# Shaping a minibinder for a mycobacterial Aha1-like domain

How can a small protein grip a surface that is rich in negative charge yet interrupted by hydrophobic patches? Acidic side chains and backbone carbonyls need polar partners to replace the water they lose, while aromatic rings and prolines call for close nonpolar contact. This was the problem posed by the Activator of Hsp90 ATPase homologue 1/2-like C-terminal domain-containing protein from Mycobacteriaceae. Every structure described here, and every gain, loss or tie in binding, was computed rather than measured.

Target sequence: MSSDRIEKTVLLNAPLDRVWRAISDSDQFGQWFGMRFDGPFVAGATVTGTLTPTTVDEAVAAEQEPYAGVSDTWEIVAVEAPRRLAFRWHPAGLEEGSELTTLVEFTLTETPDGVLLRVVESGFDALPADRRRSAFDDHSEGWGKQVQLVSRYLTSGRLP

Starting binder, 90 residues: DEREREFRRLLEEVTPEFRKFLAIIRLLRRLFPGDDAELTSLFKALRARFRAYLRRRLGGFLSDEEIERLFHRLIRRYGGSPPFAFFRNR

Predicted complex (target, then binder):
């Protein structure tokens, strides 16, 4: 099985514009994802995210707590309203100072049954061989949980 | 440079205690499944205790900002993928 690409999907019962704001607005993204960003998501910009446990799931928040305050710098690749967000970030476990990144893409597709969110992370084959499997497995499990947090956010975060 | 080499030496010096910190976190997760609020409280206390250890051991050599950066390097190197924050049982 290829370890270069992770794909997770979730069908969201919310209007496209609500789903788009939940992923494209860095404050909303951070509430469900568990991160506070120092600026908006703008294509070509770099933002620093600081881990701040999610507000939408107590169990996930507890698991994030040991890491609270840790930061990463994301490169925002695309913000193509209302359907595509893409960014690069740094897998854990690499040597200090590594510039290696993976690409994360969020896409939204309207269907008769709701808005399909698709999250794809790719580029794991460029990682050192001894780190590749662990990074892929950690991120695959993580994205599986994270797409469920988006759904929880949308049902609890109807406010403006 | 010479400051970065000193920082790396200090990082290696405290690495054994950081590994103990992680081992305790993993043990508590196994012992108290489903006790999310209590685990959150314990993890906050453990993180504060480890940061206090770093200040005691390294405060004469590093600023508070440098100590925080060192803690983040330890987490990123040994703690898994922080945004996902899941210690798998290995």
């Amino acid at each position: 099985m290829s370890s270069d690409r992770i794909e997770k999907t979730v069908l969201l019962n919310a209007p496209l514009d609500r789903v788009w704001r939940a992923i494209s607005d860095s404050d909303q993204f951070g509430q469900w994802f568990g991160m506070r960003f120092d600026g908006p998501f703008v294509a070509g910009a770099t933002v620093t995210g600081t881990l701040t446990p999610t507000t939408v799931d107590e169990a996930v928040a507890a698991e994030q707590e040991p890491y609270a305050g840790v930061s990463d710098t994301w490169e925002i690749v695309a913000v193509e309203a209302p359907r595509r967000l893409a960014f690069r970030w740094h897998p854990a476990g690499l040597e200090e100072g590594s510039e290696l990144t993976t690409l994360v893409e969020f896409t939204l597709t309207e269907t008769p049954d709701g808005v399909l969110l698709r999250v794809v992370e790719s580029g794991f084959d460029a990682l050192p061989a001894d780190r590749r499997r662990s990074a892929f497995d950690d991120h695959s499990e993580g994205w599986g949980k994270q797409v469920q947090l988006v759904s929880r956010y949308l049902t609890s975060g109807r406010l403006p | 440079d010479e400051r970065e080499r000193e920082f790396r030496r200090l990082l290696e010096e405290v690495t054994p205690e950081f590994r103990k910190f992680l081992a305790i976190i993993r043990l508590l997760r196994r012992l108290f499944p489903g006790d999310d609020a209590e685990l959150t409280s314990l993890f906050k206390a453990l993180r504060a205790r480890f940061r206090a250890y770093l200040r005691r051991r390294l405060g004469g050599f590093l600023s508070d900002e440098e100590i925080e950066r060192l803690f983040h390097r330890l987490i990123r190197r040994y703690g898994g993928s922080p945004p996902f924050a899941f210690f798998r049982n290995r």

The binder's first two helices flanked an acidic target helix and the loop after it, from E58 to A68. Its third helix lay against target V70 and D72, and its C-terminal loop reached toward target W89 and W143. Each design was built on the best one so far, the current lead, and compared with it. Substitutions always refer to the binder.

## The helices around target P66 and V70

If tested, H72T was predicted to come out ahead of the starting binder. In helix 3, the histidine had touched target G69 and V70 and hydrogen-bonded to the G69 backbone. Threonine kept only the V70 contact, but binder F71 now reached V70 too, and binder R51 gained a hydrogen bond to the backbone of target A68. The smaller side chain may have let its neighbors settle closer. This design became the current lead.

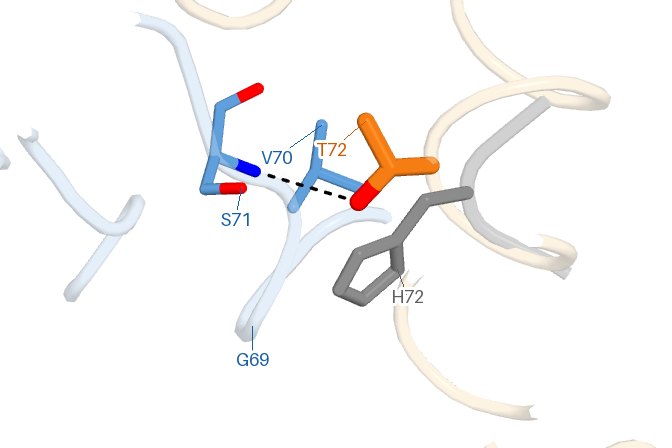
H72T beside target G69, V70 and S71, with the old side chain in gray, the new one in orange and target residues in blue. Only one of the repeated predictions is pictured each time, with dashes for its possible hydrogen bonds; the discussion ignores those that don't recur across predictions.

In terms of predicted binding, I25L was a large step backward. Both isomers rested against target P66 from helix 1. Elsewhere, binder T40 lost touch with target E65, while binder R90 gained a salt bridge to target D138. These contacts hardly explained so large a drop, though isoleucine's branching close to the backbone may have suited the space better. I25 was retained.

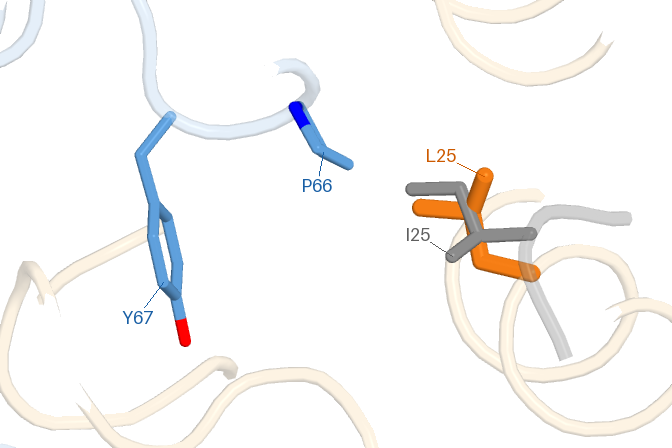
I25L next to target P66 and Y67.

The computed effect of L22Y/T72I/F87H on binding was a severe reduction. In the current lead, L22 in helix 1 had grazed target Y67, T72 had lain against target V70, and F87 in the loop had brushed target E63. The new design could not be placed reliably on the target, so no new contacts could be read and no single substitution blamed. It was discarded.

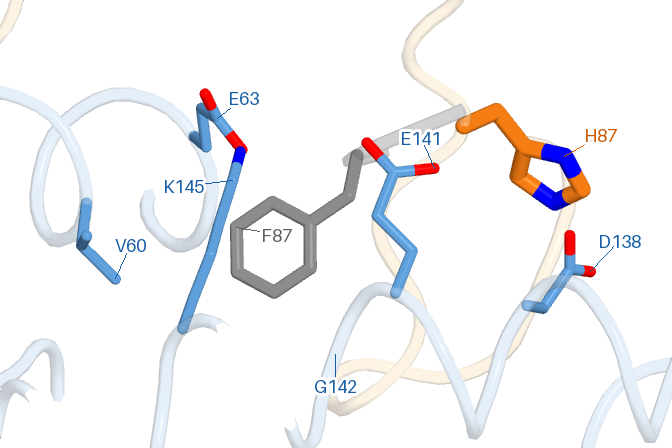
F87H among target V60, E63, D138, E141, G142 and K145.

In the presence of R29K/F43N/G80P, modelled binding appeared enhanced. Lysine in helix 1 preserved the arginine's salt bridge to target E63. In helix 2, F43 had covered target A62, E65 and P66; asparagine still touched E65 and P66 and added a hydrogen bond to the A62 backbone. In the loop, G80 had only skimmed target A92 and D138, whereas proline met the ring of target Y67.

Binder L39 and T40 also gained contact with target A62, although binder R88 lost its salt bridge to target D138. An amide suits exposed backbone, and proline can stiffen a loop, but neither explanation was tested alone. All three substitutions entered the current lead.

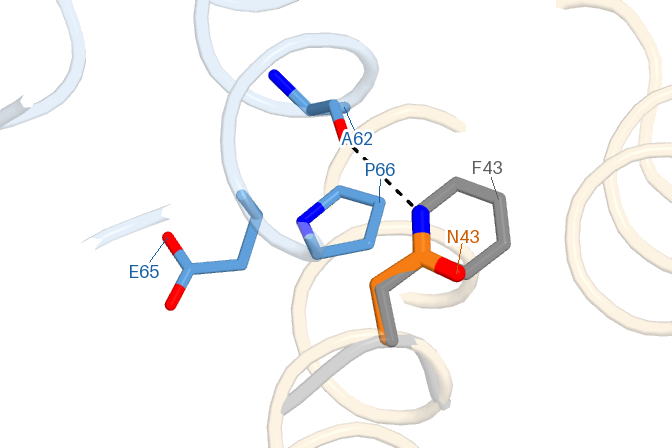
F43N alongside target A62, E65 and P66.

## Helix 2 and its neighbors along target E65 to V70

As far as predicted binding went, I25L/R47L/G79I was highly detrimental. I25 had by now been touching both P66 and Y67 of the target, and loop residue G79 had lightly met target A92. R47, in helix 2, had formed a salt bridge with target E65, hydrogen-bonded to its backbone and leaned on P66 and A68. Leucine can make neither polar interaction. No dependable complex emerged, but I25L had already been costly alone, so the arginine's share remained unknown. The design was dropped.

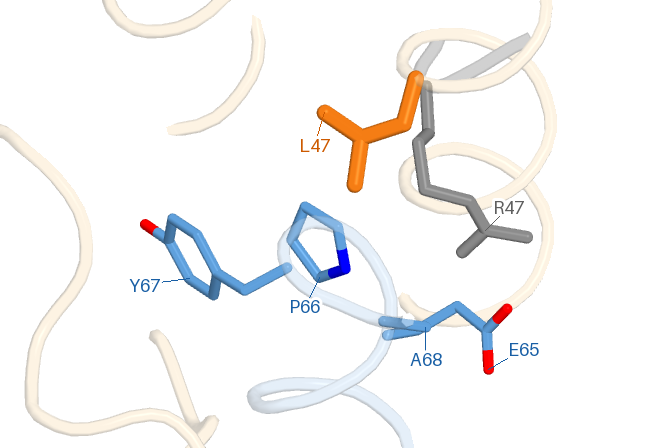
R47L, laid onto the earlier design's pose, near target E65, P66, Y67 and A68.

R47Y/R51I/F87A, if tested, was expected to finish far behind the current lead. It removed the R47 charge facing target E65, the R51 side chain whose hydrogen bond reached the target A68 backbone, and the F87 ring that now lay against target Y67. No convincing bound arrangement was found. Stripping two arginines from beside an acidic surface was a plausible cause, though not separable from the loss of the ring. None of the substitutions was kept.

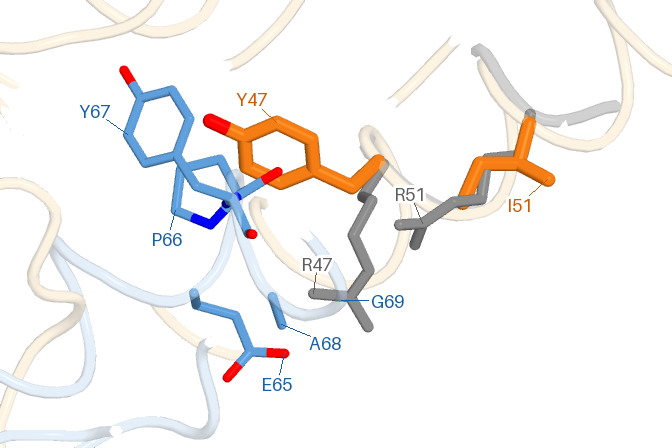
R47Y and R51I, superimposed on the earlier design's pose, beside target E65 through G69.

For modelled binding, L22F/K44E/T72Y was a major setback. L22 had been at the fringe of target Y67, and K44 in helix 2 had rested against target E65. T72, besides touching target V70, had acquired a hydrogen bond to the S71 backbone. The variant's position on the target was uncertain. Glutamate may have repelled E65, or the new rings may have crowded the interface. The current lead stood.

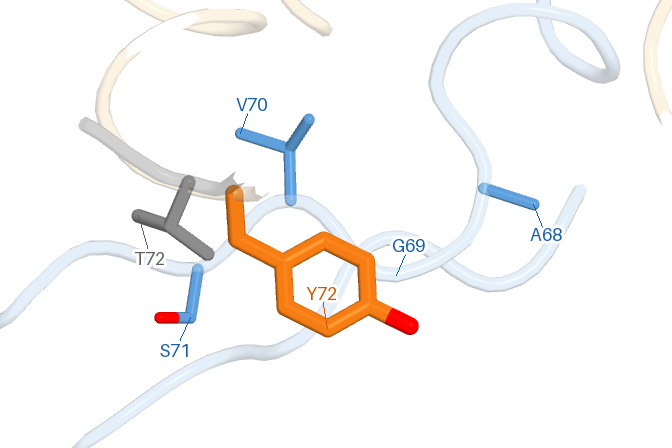
T72Y near target A68, G69, V70 and S71.

The predicted effect of L39Y/K44G/R47Q was a steep fall in binding. All three positions lay in helix 2, where L39 had contacted target A62, and K44 and R47 had attended target E65. Again there was no trustworthy model of the complex. Glutamine can donate hydrogen bonds but carries no charge, and glycine tends to loosen helices, so several causes were possible. This design was also set aside.

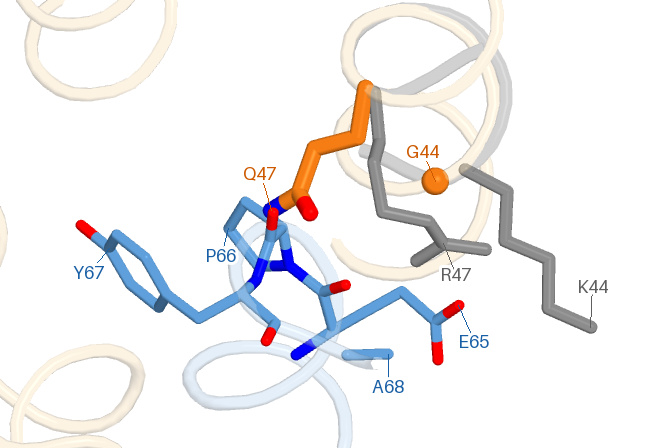
R47Q and K44G, placed on the earlier design's pose, next to target E65, P66, Y67 and A68.

With R47H alone, computed binding appeared greatly diminished. Histidine touched target P66 and Y67 and hydrogen-bonded to Y67, but both polar links to target E65 vanished. Binder R51 gained a hydrogen bond to the target P66 backbone, while binder I25 came away from P66 and Y67, and binder K29 lost its close fit against target E63. Histidine is shorter than arginine and mostly neutral, which suggested that this position needed reach and positive charge. That reading also fitted the leucine, tyrosine and glutamine designs. R47 stayed.

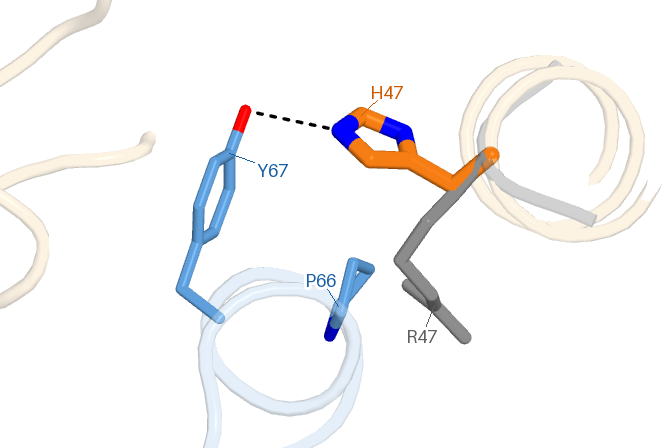
R47H by target P66 and Y67, with the old binder laid onto the new pose.

## Helix 3 and the C-terminal loop

For binding the target, I75V was predicted to be beneficial. Valine, one carbon smaller, preserved the isoleucine's contacts from helix 3 to target Y67 and V70. Binder L22 now sat firmly against Y67, and binder A85 reached target E63. Trimming the side chain may have allowed a snugger fit, enough to outweigh the new proximity of two like charges, binder E4 and target E96. The substitution joined the current lead.

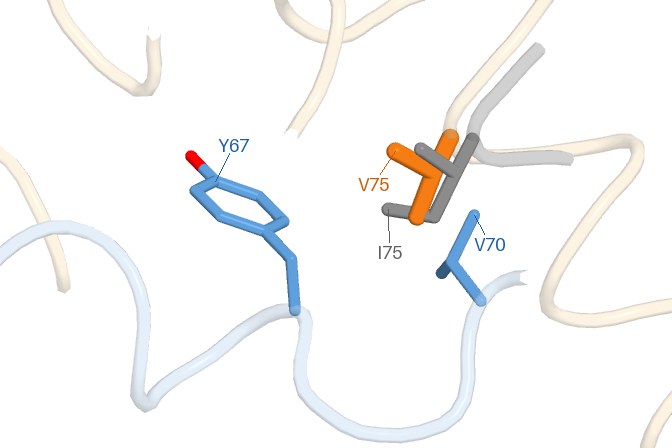
I75V against target Y67 and V70.

If tested, F84N was expected to fall far short of the current lead. From the loop, the phenylalanine had nestled among target W89, H139, G142, W143 and Q146. With asparagine, no reliable binding mode was obtained. A small polar amide was probably a poor replacement for a ring in this aromatic pocket, and F84 was kept.

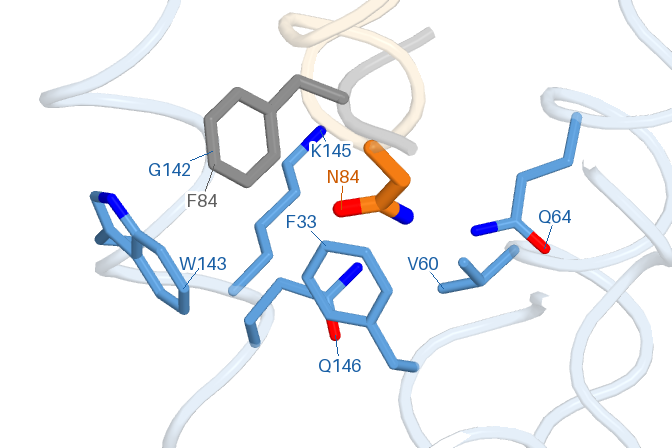
F84N amid target F33, V60, Q64, G142, W143, K145 and Q146.

In terms of computed binding, G79N was a large loss. The glycine had made only glancing contact with target A92, yet the variant could not be docked with any certainty. Contacts did not explain this. Glycine may have permitted a loop shape or tight approach that side chains hindered, a guess consistent with the earlier design containing G79I. The glycine remained.

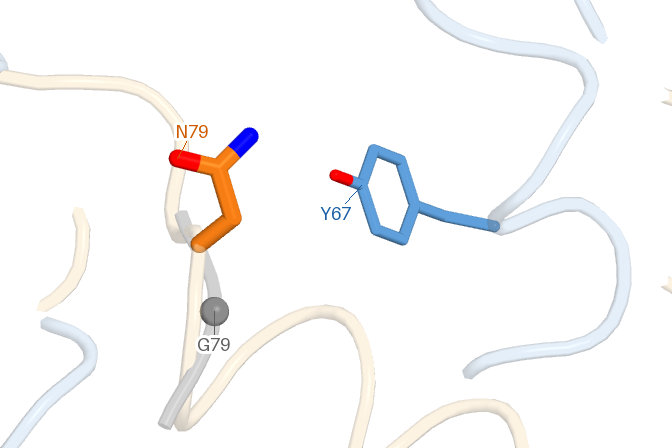
G79N, overlaid on the earlier design's pose, near target Y67.

The modelled effect of F86Y on binding was neutral. Phenylalanine in the loop had touched target V60, E63 and K145; tyrosine kept E63 and K145 and traded V60 for G142. This partly polar setting seemed to accept a hydroxyl without rewarding it, and the current lead was unchanged.

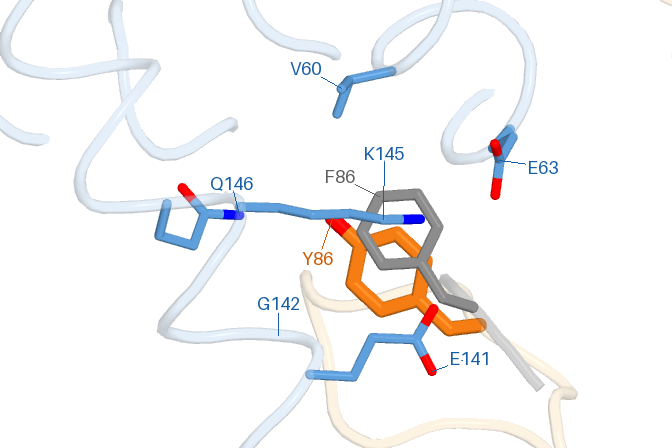
F86Y surrounded by target V60, E63, E141, G142, K145 and Q146.

In the presence of R88Y, predicted binding appeared much weaker. The loop arginine had lain against target D137, whereas tyrosine only brushed target Y67. Binder P83 gained contact with target L51, but binder S81 lost its close contact with target H139, binder T40 left target E65, and binder D36 lost a hydrogen bond to the target A59 backbone. Removing a positive charge near the target's aspartates may have shifted the loop and, with it, the whole binder. R88 was retained.

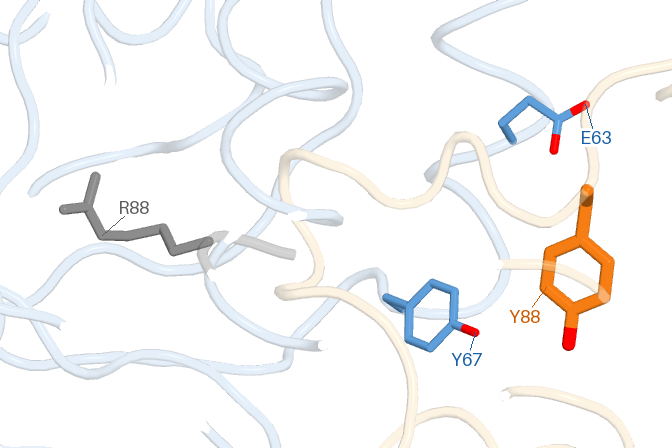
R88Y near target E63 and Y67, with the old binder superimposed on the new pose.

## The edges near target E58, A68 and E96

As far as binding was concerned, R8I/D36L/R51Y was computed to be detrimental. Isoleucine in helix 1 still touched target E96, but without arginine's charge. In helix 2, leucine kept the aspartate's contacts with target E58 and A59 and relieved the like-charge pairing with E58, at the price of the hydrogen bond to the A59 backbone. Y51 made no lasting contact, so the bond to the target A68 backbone went too.

Further contacts disappeared between binder T40, P83 and A85 and target E65, Q64 and E63, respectively. Together, the lost interactions apparently outweighed any relief from repulsion, and the design was not adopted.

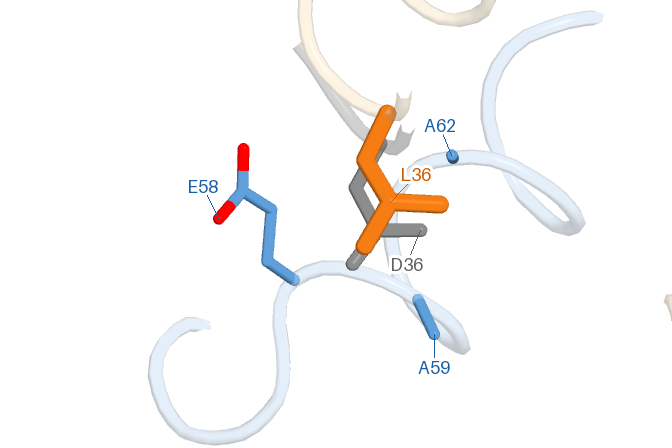
D36L beside target E58, A59 and A62.

## What this target wants from a binder

The best design overall carried R29K/F43N/H72T/I75V/G80P. It was predicted to bind far better than the starting binder, with a confidently modelled interface.

Final sequence: DEREREFRRLLEEVTPEFRKFLAIIRLLKRLFPGDDAELTSLNKALRARFRAYLRRRLGGFLSDEEIERLFTRLVRRYGPSPPFAFFRNR

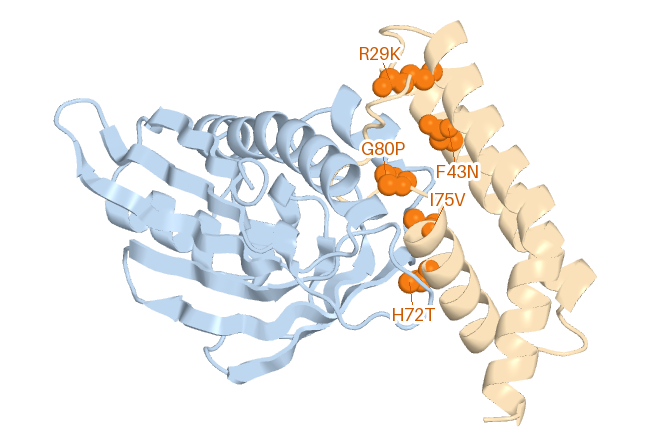
The whole final complex, with the target in pale blue, the binder in pale orange and the side chains that differ from the start as orange spheres.

The predictions favored a long, positively charged side chain at binder position 47 to engage target E65, an aromatic ring at 84 for the pocket by target W89 and W143, and arginine at 88 near target D137. They also favored isoleucine at 25 against target P66, glycine at 79, and the compact, branched T72 and V75 against target V70. Binder K29, N43 and P80 were favored as a set, supplying a salt bridge to target E63, a hydrogen bond to the A62 backbone and a contact with Y67. Position 86 accepted either phenylalanine or tyrosine.

The models argued against removing positive charges that face the acidic surface, making the pocket residue small and polar, and giving up hydrogen bonds along the target backbone for added hydrophobicity. They also warned against assuming that a similar side chain, as at 25, or a position with little contact, as at 79, is free to change.